# Mutations in an antibody Fv against a BrnT family toxin

The target is a bacterial toxin of the BrnT family, and the sequence used here may be one domain of it.

Target sequence: MKFVWDEHKNQINIKKHGVSFDEAKEVFDGSPLVYFDVDSSLNEDRYIAIGFSGARLLAVAFVNRDAGTTRIISARKALKSEEKRYGRGY

The binder is an antibody Fv, starting from: VH: EVKLEESGGGLVQPGGSMKLSCVASGFTYSRPQSNWVRQSPEKGLEWVAEIPYLSDEDVTYYAESVKGRFTISSDKSKRSVYLQMNNLRAEDTGIYFCSLRIRHTRYWGQGTLVTVSS VL: QAVVTQESALTTSPGETVTLTCRSSTGPVLVPHFANWVQEKPDHLFTGLIGGTLKRSPGVPARFSGSLIGDKAALTITGAQTDDEAIYFCALKYGGRWVFGGGTKLTVL

Folding the sequences together gives this model.
Amino acid sequence: MKFVWDEHKNQINIKKHGVSFDEAKEVFDGSPLVYFDVDSSLNEDRYIAIGFSGARLLAVAFVNRDAGTTRIISARKALKSEEKRYGRGY
Amino acid sequence: EVKLEESGGGLVQPGGSMKLSCVASGFTYSRPQSNWVRQSPEKGLEWVAEIPYLSDEDVTYYAESVKGRFTISSDKSKRSVYLQMNNLRAEDTGIYFCSLRIRHTRYWGQGTLVTVSS
Amino acid sequence: QAVVTQESALTTSPGETVTLTCRSSTGPVLVPHFANWVQEKPDHLFTGLIGGTLKRSPGVPARFSGSLIGDKAALTITGAQTDDEAIYFCALKYGGRWVFGGGTKLTVL
């Protein structure tokens, strides 16, 4: 996978959530649970990946771009409900 | 070189139990995704179970056809992955492969034959 | 339940380019379906070729490539060789589960 992002948004995300987009892309090296984000898919199809970046479980919002490129939108620690969803696999 | 070796297959009657083992070597990546996949003439390749992340938490995923009967587990210190199969049925007959995924690369063992027959 | 569909058989010749496809019953195949391509040779010798839809595994010849073409995942062999005669499976990830296709038997004459 190739990854792109807005560096200004990356810095905001680090301050707000304590997660860099460099860490977030590690989620895609594993076996994340991926689903369509109905609430955020207004102008483009957005997805959520729930997966590990090493020792912690993250929720990563992303979109698919042309040529197999993934754009990271936001990343944060997974919520309790997302941890349960990851455990169930759906 | 990543090497996987399965063992534990054989002949078993319907309703019986069997435990498969897989020993893995040749990698240093700490977060492989461990899988069991089976092959039969009737169904081709069928994914059976996965451990998506090796941690202290018991997160495991199963194909619907085996859920509640099969249990995937691992022992990190022995670099081993297991498949406990209970209440076996004729349709569980097949060659069972241990498979690891490491950063999107899928490695395969040689398989172990499981035959469920009266 | 998702179904993954592949051509049952394809025939090509040495030096030709051939493309195998992998269709999802749930809609277009996207990069996050993590399409896997696996080669089976006799007797039950499995080799992972492509993972994560696009990524060629280490040691796999460069003539093998993964892509998305239209709504499908694709495995392209550019300049087929006689030892590429094999069965090729694709697998797609749906939530925490994998679904394999029925496999494509590739004949190289």
């Amino acid at each position: 996978m190739k990854f792109v992002w807005d560096e200004h948004k990356n810095q905001i995300n680090i301050k707000k959530h304590g997660v860099s987009f460099d860490e977030a892309k590690e989620v895609f090296d594993g076996s994340p649970l991926v689903y369509f984000d109905v609430d955020s898919s207004l102008n483009e199809d957005r997805y959520i990946a729930i997966g590990f970046s090493g020792a912690r479980l993250l929720a990563v919002a992303f979109v698919n771009r042309d040529a197999g490129t993934t754009r990271i939108i936001s990343a944060r620690k997974a919520l309790k409900s997302e941890e349960k969803r990851y455990g169930r696999g759906y | 070189e990543v090497k996987l070796e399965e063992s534990g297959g054989g002949l078993v009657q319907p309703g019986g139990s069997m435990k498969l083992s897989c020993v893995a070597s040749g990698f240093t990546y700490s977060r492989p995704q461990s899988n069991w996949v089976r092959q039969s003439p009737e169904k081709g390749l069928e994914w059976v179970a996965e451990i998506p992340y090796l941690s202290d938490e018991d997160v495991t995923y199963y194909a619907e056809s085996v859920k509640g009967r099969f249990t995937i587990s691992s022992d990190k210190s022995k670099r081993s992955v297991y498949l406990q199969m209970n209440n076996l049925r004729a349709e569980d007959t097949g060659i069972y492969f241990c498979s690891l995924r490491i950063r999107h690369t899928r490695y395969w063992g040689q398989g172990t034959l499981v035959t469920v027959s009266s | 339940q998702a179904v993954v569909t592949q051509e049952s058989a394809l025939t090509t010749s040495p030096g030709e380019t051939v493309t195998l496809t992998c269709r999802s019953s749930t809609g277009p195949v996207l990069v996050p379906h993590f399409a896997n391509w696996v080669q089976e040779k006799p007797d039950h010798l499995f080799t992972g070729l492509i993972g994560g839809t696009l990524k060629r595994s280490p040691g796999v010849p460069a003539r093998f490539s993964g892509s998305l073409i239209g709504d499908k995942a694709a495995l392209t062999i550019t300049g087929a060789q006689t030892d590429d005669e094999a069965i090729y499976f694709c697998a797609l990830k749906y939530g925490g589960r994998w679904v394999f296709g029925g496999g494509t038997k590739l004949t190289v004459l």

Residues are numbered sequentially along each chain shown, not by an antibody scheme. Every structure and every change in binding described here is a prediction, not a measurement.

The site centers on target F28 to V34, a stretch running from helix through loop into strand that includes the polar D29 and S31. The starting light chain also meets a largely hydrophobic group, target M1, Y47, F62, N64 and G68, while the heavy chain reaches target F52, G54 and the segment around Y86.

Step 1. Taken on its own, light-chain P32F is predicted to favor binding strongly. The proline in CDR-L1 rests against target V34, F62 and N64. Phenylalanine keeps the first two and trades N64 for Y47, while light-chain F34 loses touch with target M1. A large aromatic ring probably covers this nonpolar patch more fully than proline can. The variant becomes the current lead.

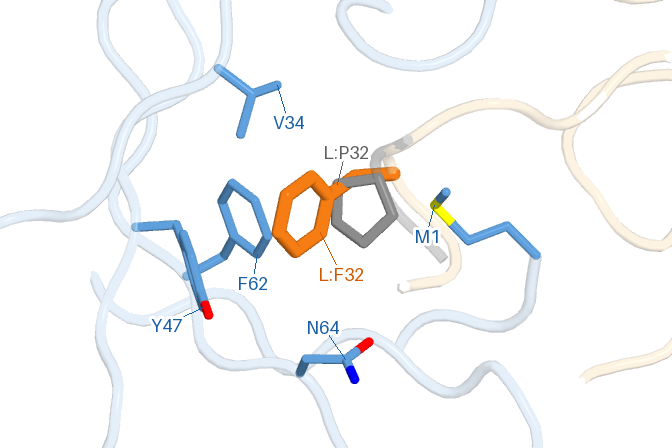
Light-chain P32F beside target M1, V34, Y47, F62 and N64, with the old side chain gray, the new one orange and target residues blue. These views use one predicted model apiece and draw its polar contacts as dashes; the text goes by what most predictions agree on, which may be fewer bonds.

Step 2. Next assessed is heavy-chain P52I + light-chain K93R, and its predicted binding is stronger than the current lead's. Heavy-chain position 52, in CDR-H2, only grazes target S31 and Y86 with either residue. In CDR-L3, lysine lies against target S31 and hydrogen-bonds to the P32 backbone, whereas arginine merely brushes both. Heavy-chain L54 replaces Y53 against target F52, and hydrogen bonds from heavy-chain E50 to target S31 and heavy-chain Y53 to the target G54 backbone disappear. These contacts do not explain the gain, and neither mutation can be credited alone. Both are carried forward.

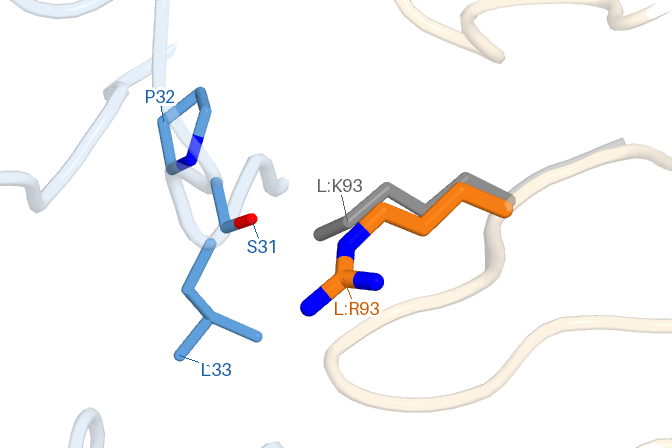
Light-chain K93R with target S31, P32 and L33.

Step 3. The short version for heavy-chain H104K: much worse predicted binding. In the current lead, this CDR-H3 histidine hydrogen-bonds to target D29 and the backbone of target F28. The variant cannot be placed reliably on the target, so its contacts are unknown. A flexible lysine may fail to reproduce the ring's hydrogen-bond geometry, even with an acidic partner nearby. Histidine stays.

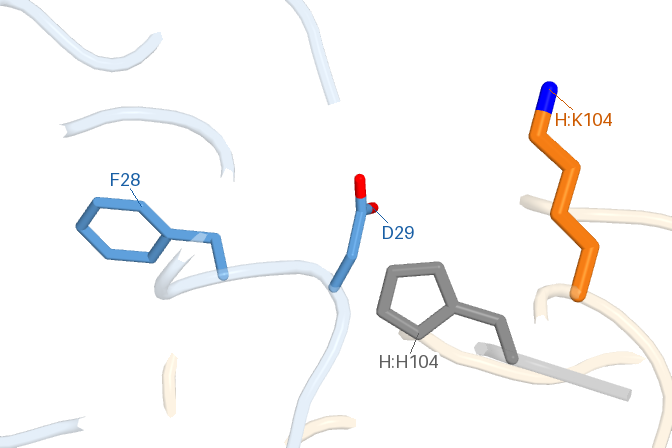
Heavy-chain H104K, laid onto the earlier design's pose, with target F28 and D29.

Step 4. In the modelled complex, the heavy-chain S34I variant binds more favorably than the current lead. Neither serine nor isoleucine at this CDR-H1 position makes a lasting target contact, and the only change elsewhere is the loss of an intermittent contact between light-chain F32 and target N64. The interface offers no explanation, though isoleucine might support the loop from within the antibody. The mutation joins the lead.

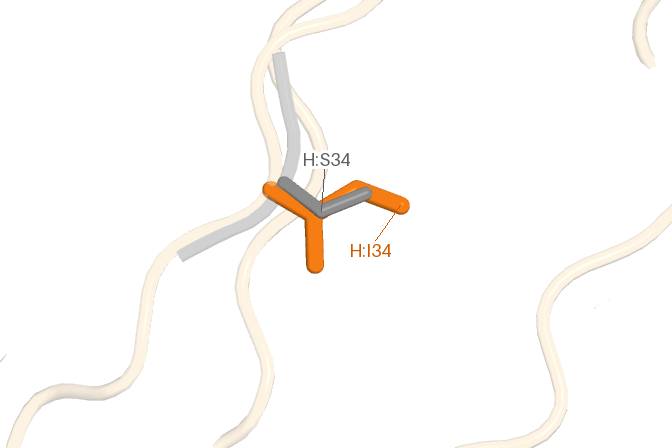
Heavy-chain S34I, with no target residue close enough to be drawn.

Step 5. With light-chain G95K, the predicted interaction is essentially undisturbed. The CDR-L3 glycine skims target P32, L33 and G89. Lysine lies against target Y90 but brings its positive charge near target R85, so added packing and repulsion may cancel. The lead keeps glycine.

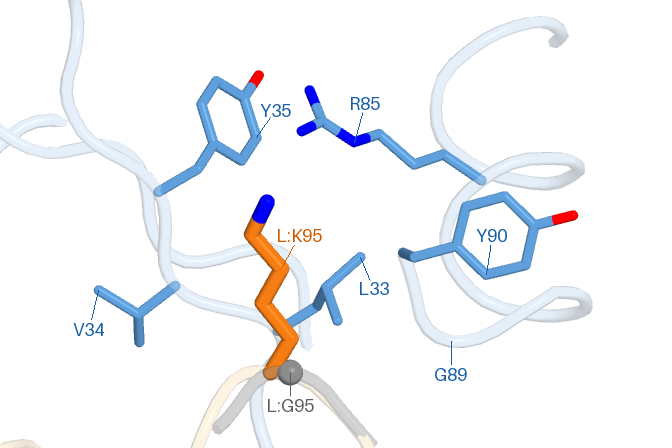
Light-chain G95K with target L33, V34, Y35, R85, G89 and Y90.

Step 6. So, heavy-chain L54M versus the current lead: they are predicted to bind about the same. Both side chains rest on target F52 from CDR-H2, and heavy-chain R31 shifts from target G54 to F52. This aromatic surface seems to accept either medium-sized hydrophobic residue. Leucine is retained.

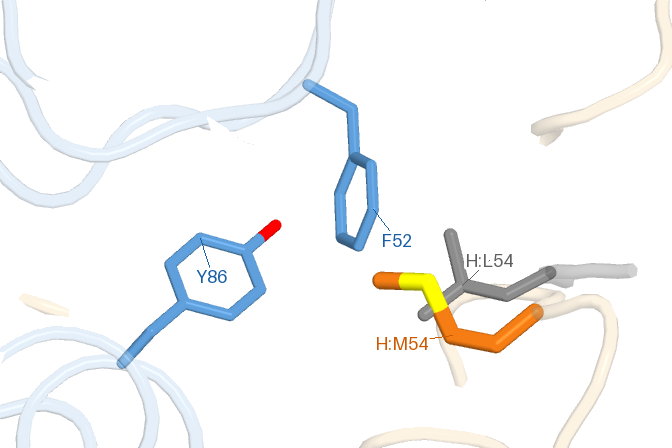
Heavy-chain L54M with target F52 and Y86.

Step 7. By itself, light-chain L54S appears in the prediction to disfavor binding. This CDR-L2 leucine lightly touches target M1 and G68, while serine holds no steady contact. New contacts appear elsewhere, from heavy-chain R31 to target F52 and from light-chain F32 and F34 to target N64 and F28 respectively, but they evidently do not compensate. Leucine may provide useful nonpolar cover at the interface edge, and it stays.

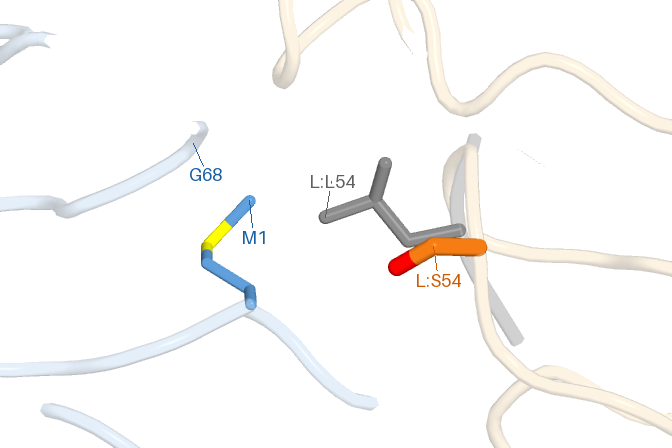
Light-chain L54S with target M1 and G68.

Step 8. The variant assessed here is heavy-chain I52Y + light-chain R93T, and its computed binding is far weaker than the current lead's. The isoleucine and arginine both sit at the fringe of target S31, with the isoleucine also near target Y86. No dependable pose emerges for the variant. Tyrosine could crowd the site or threonine could leave a gap, but the effects cannot be separated. Neither is kept.

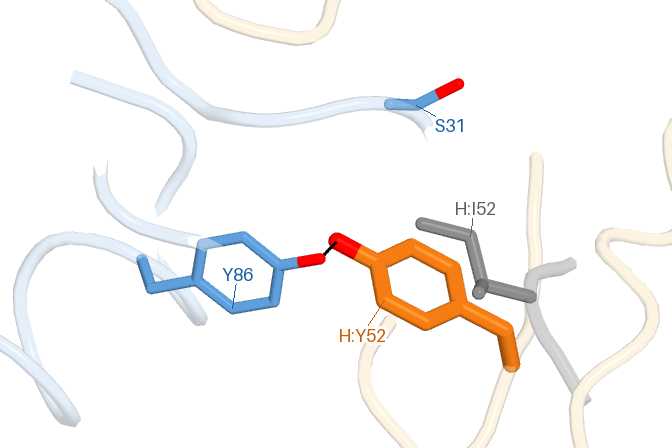
Heavy-chain I52Y with target S31 and Y86.

Step 9. In brief, for heavy-chain R103K: no real change in predicted binding. The CDR-H3 arginine forms a salt bridge with target D29, which lysine scarcely reaches. Either that bridge contributes little or a nearby positive charge is enough. The lead retains arginine.

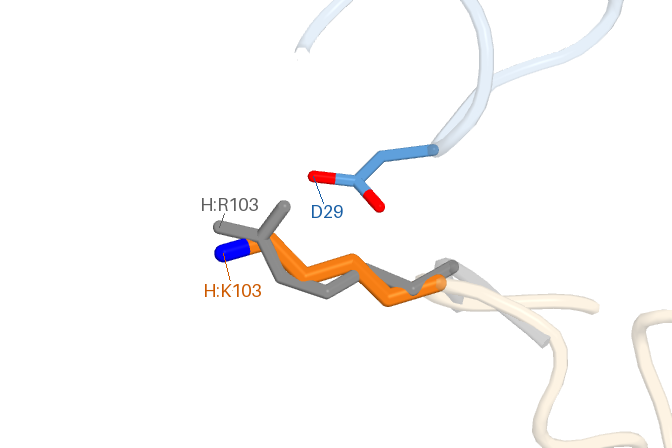
Heavy-chain R103K with target D29.

Step 10. Modelled with the target, heavy-chain R101H + light-chain F32L binds far less favorably than the current lead. The CDR-H3 arginine hydrogen-bonds to target S31 and the G30 backbone, while the shorter histidine makes no stable contact. Leucine keeps target V34 and F62 and adds M1 and F28, but leaves Y47 to light-chain L30. Light-chain V31 also loses target G68. Polar and hydrophobic contacts change together, so this step alone cannot divide the blame. The pair is dropped.

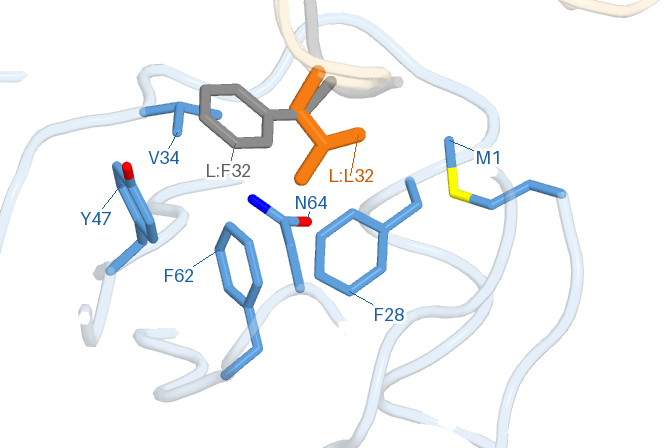
Light-chain F32L with target M1, F28, V34, Y47, F62 and N64.

Step 11. Due to light-chain F32S, the predicted interaction is severely undermined. Serine still touches target F62 and gains a hydrogen bond to target N64, but gives up V34 and Y47. Light-chain L30 picks up target Y47, and heavy-chain R31 and Q33 meet target F52 and G30 respectively. A new hydrogen bond and scattered contacts apparently cannot replace a ring covering hydrophobic surface. Phenylalanine stays.

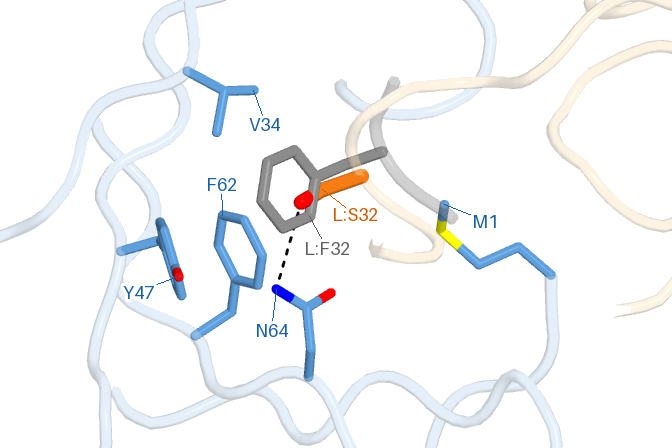
Light-chain F32S with target M1, V34, Y47, F62 and N64.

Step 12. Set heavy-chain I52F + V59N against the current lead, and the variant is predicted to bind much more weakly. In the lead's CDR-H2, valine leans on target Y86 and isoleucine just reaches target S31 and Y86. The variant's placement is too uncertain to read contacts from. Extra bulk at heavy-chain position 52 would fit step 8, but putting a polar amide in place of valine could also be responsible. Both mutations are discarded.

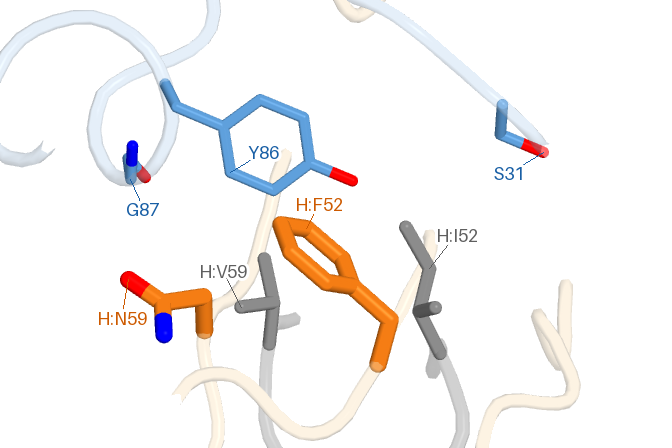
Heavy-chain I52F + V59N with target S31, Y86 and G87.

Step 13. Taken together, heavy-chain L54E + light-chain F34M are predicted to disfavor binding strongly. The leucine normally covers target F52, and the CDR-L1 phenylalanine sits against target P32. Without a trustworthy pose for the variant, the cause is open: glutamate may pay to bury its charge against a nonpolar ring, and methionine lacks the flat face that suits proline. The lead is unchanged.

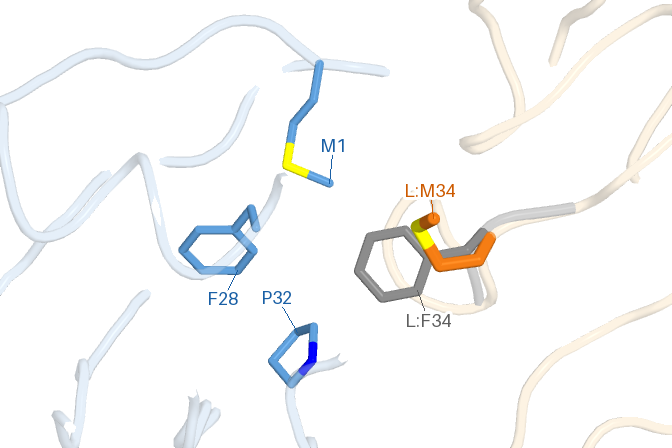
Light-chain F34M, laid onto the earlier design's pose, with target M1, F28 and P32.

Step 14. It is heavy-chain E50I that is assessed here, and its predicted binding is far weaker than the current lead's. Both residues make only glancing contact with target S31 from CDR-H2. Light-chain R93 even gains contact with target S31 and a hydrogen bond to the target P32 backbone, so the contacts do not account for the loss. Glutamate may help organize nearby polar side chains within the antibody, and it is retained.

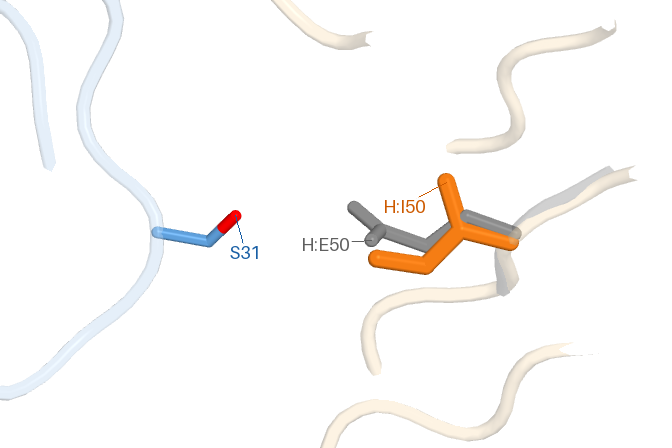
Heavy-chain E50I with target S31.

Step 15. The short version for heavy-chain R31Q: binding is expected to stay about the same. The CDR-H1 arginine lies over target G54, whereas glutamine only skims target F52 and G54. Target S31 loses its hydrogen bond to heavy-chain Q33 and gains one to light-chain R93. The charge of heavy-chain R31 seems dispensable, but the mutation is not adopted.

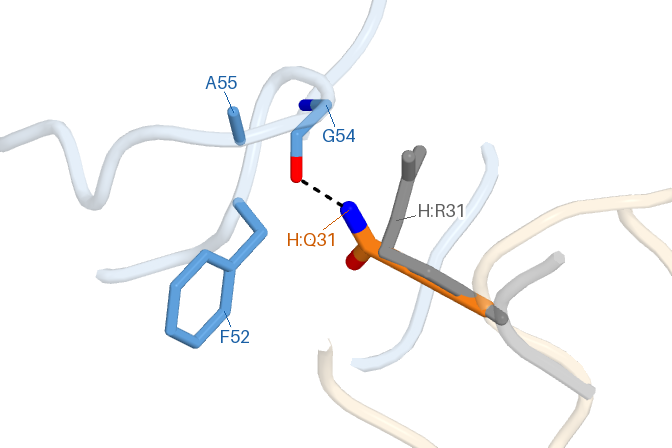
Heavy-chain R31Q with target F52, G54 and A55.

Step 16. In the computed complex, the light-chain F32L variant binds less favorably than the current lead. As in step 10, leucine contacts target M1, F28, V34 and F62 and cedes Y47 to light-chain L30. Heavy-chain H104 also settles against target D29. The loss is smaller than with serine, suggesting that hydrophobic bulk does part of the ring's job. It is also smaller than in step 10, which implies that heavy-chain R101H carries a cost of its own there. The lead keeps phenylalanine.

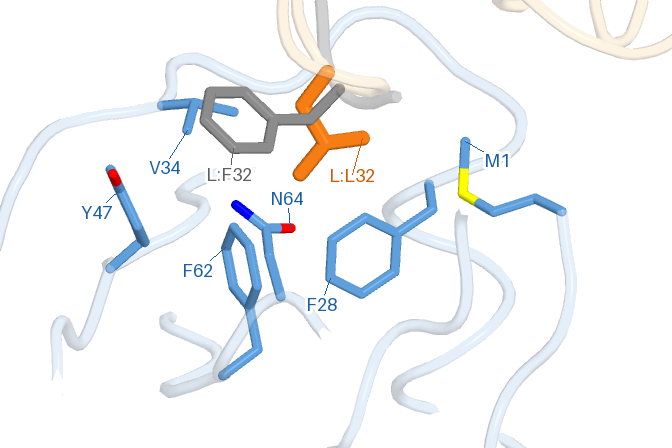
Light-chain F32L among target M1, F28, V34, Y47, F62 and N64.

Step 17. Due to heavy-chain V59F + light-chain G95A, the modelled interaction is undermined. Phenylalanine keeps valine's contact with target Y86 and extends to F52 and G87. Alanine adds a faint touch on target Y90 to those glycine makes, and heavy-chain H104 comes to rest on target D29. The added contacts do not explain the decline. Strain from the larger ring or lost glycine flexibility might, and neither mutation is kept.

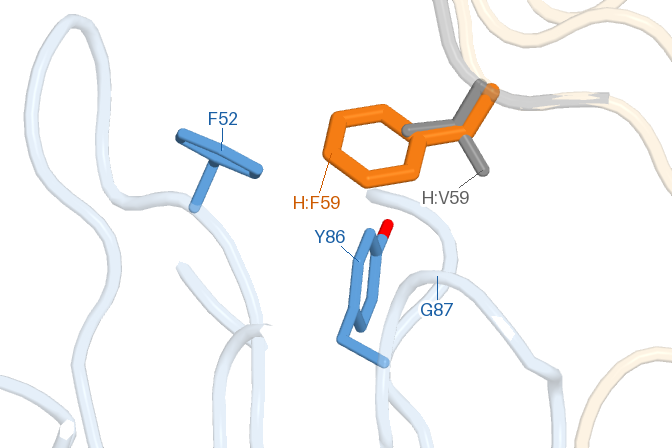
Heavy-chain V59F with target F52, Y86 and G87.

Step 18. So, heavy-chain Q33R + E50F versus the current lead: the variant is predicted to bind far more weakly. The CDR-H1 glutamine sits against target S31 and hydrogen-bonds to it, with the glutamate close by. The variant has no reliable bound arrangement. Two larger side chains may overcrowd this small polar residue, although step 14 suggests that losing the glutamate could be enough. The pair is not adopted.

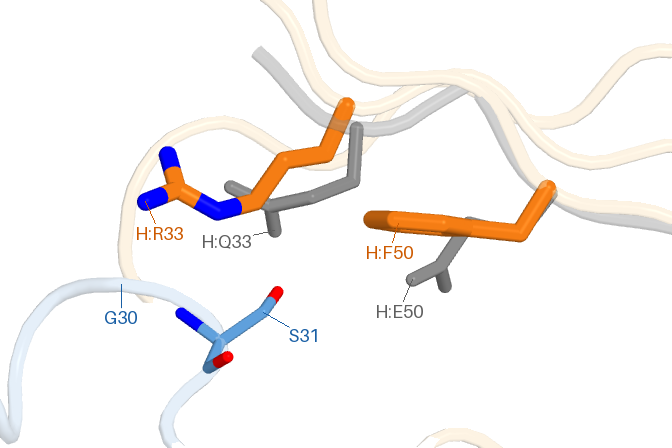
Heavy-chain Q33R + E50F, laid onto the earlier design's pose, with target G30 and S31.

The best design overall is the lead from step 4, carrying heavy-chain P52I + S34I and light-chain P32F + K93R. It is predicted to bind far better than the starting Fv, and its interface is modelled with confidence.

Final design: VH: EVKLEESGGGLVQPGGSMKLSCVASGFTYSRPQINWVRQSPEKGLEWVAEIIYLSDEDVTYYAESVKGRFTISSDKSKRSVYLQMNNLRAEDTGIYFCSLRIRHTRYWGQGTLVTVSS VL: QAVVTQESALTTSPGETVTLTCRSSTGPVLVFHFANWVQEKPDHLFTGLIGGTLKRSPGVPARFSGSLIGDKAALTITGAQTDDEAIYFCALRYGGRWVFGGGTKLTVL

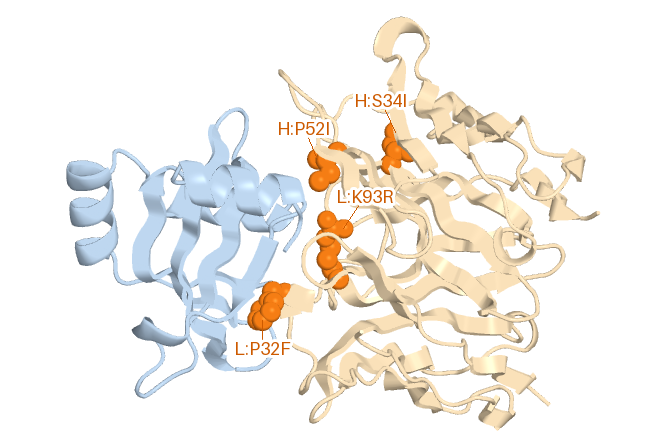
The whole final complex, with the target pale blue, the binder pale orange and side chains that differ from the start as orange spheres.

The predictions most clearly favor an aromatic side chain at light-chain position 32, against target V34, Y47 and F62. Phenylalanine does better than leucine and far better than proline or serine. They also favor keeping the other nonpolar contacts: light-chain L54 near target M1, light-chain F34 on target P32, heavy-chain V59 on target Y86, and leucine or methionine at heavy-chain position 54 on target F52. The evidence for light-chain F34 and heavy-chain V59 comes only from paired mutations.

Along target F28 to S31, the predictions favor well-placed hydrogen bonds from heavy-chain H104 and R101, with heavy-chain Q33 a less certain contributor. Heavy-chain Y61 and light-chain G96 bond to the target backbone at Y86 and G89 respectively, but are untested. Heavy-chain E50 and I34 are preferred despite little or no target contact, while heavy-chain R31Q, heavy-chain R103K and light-chain G95K are tolerated without gain. The changes to avoid are shrinking light-chain F32 or L54, replacing the polar network around target S31 and F28, and, on the evidence of pairs, adding aromatic bulk at heavy-chain positions 50, 52 or 59 or a negative charge against target F52.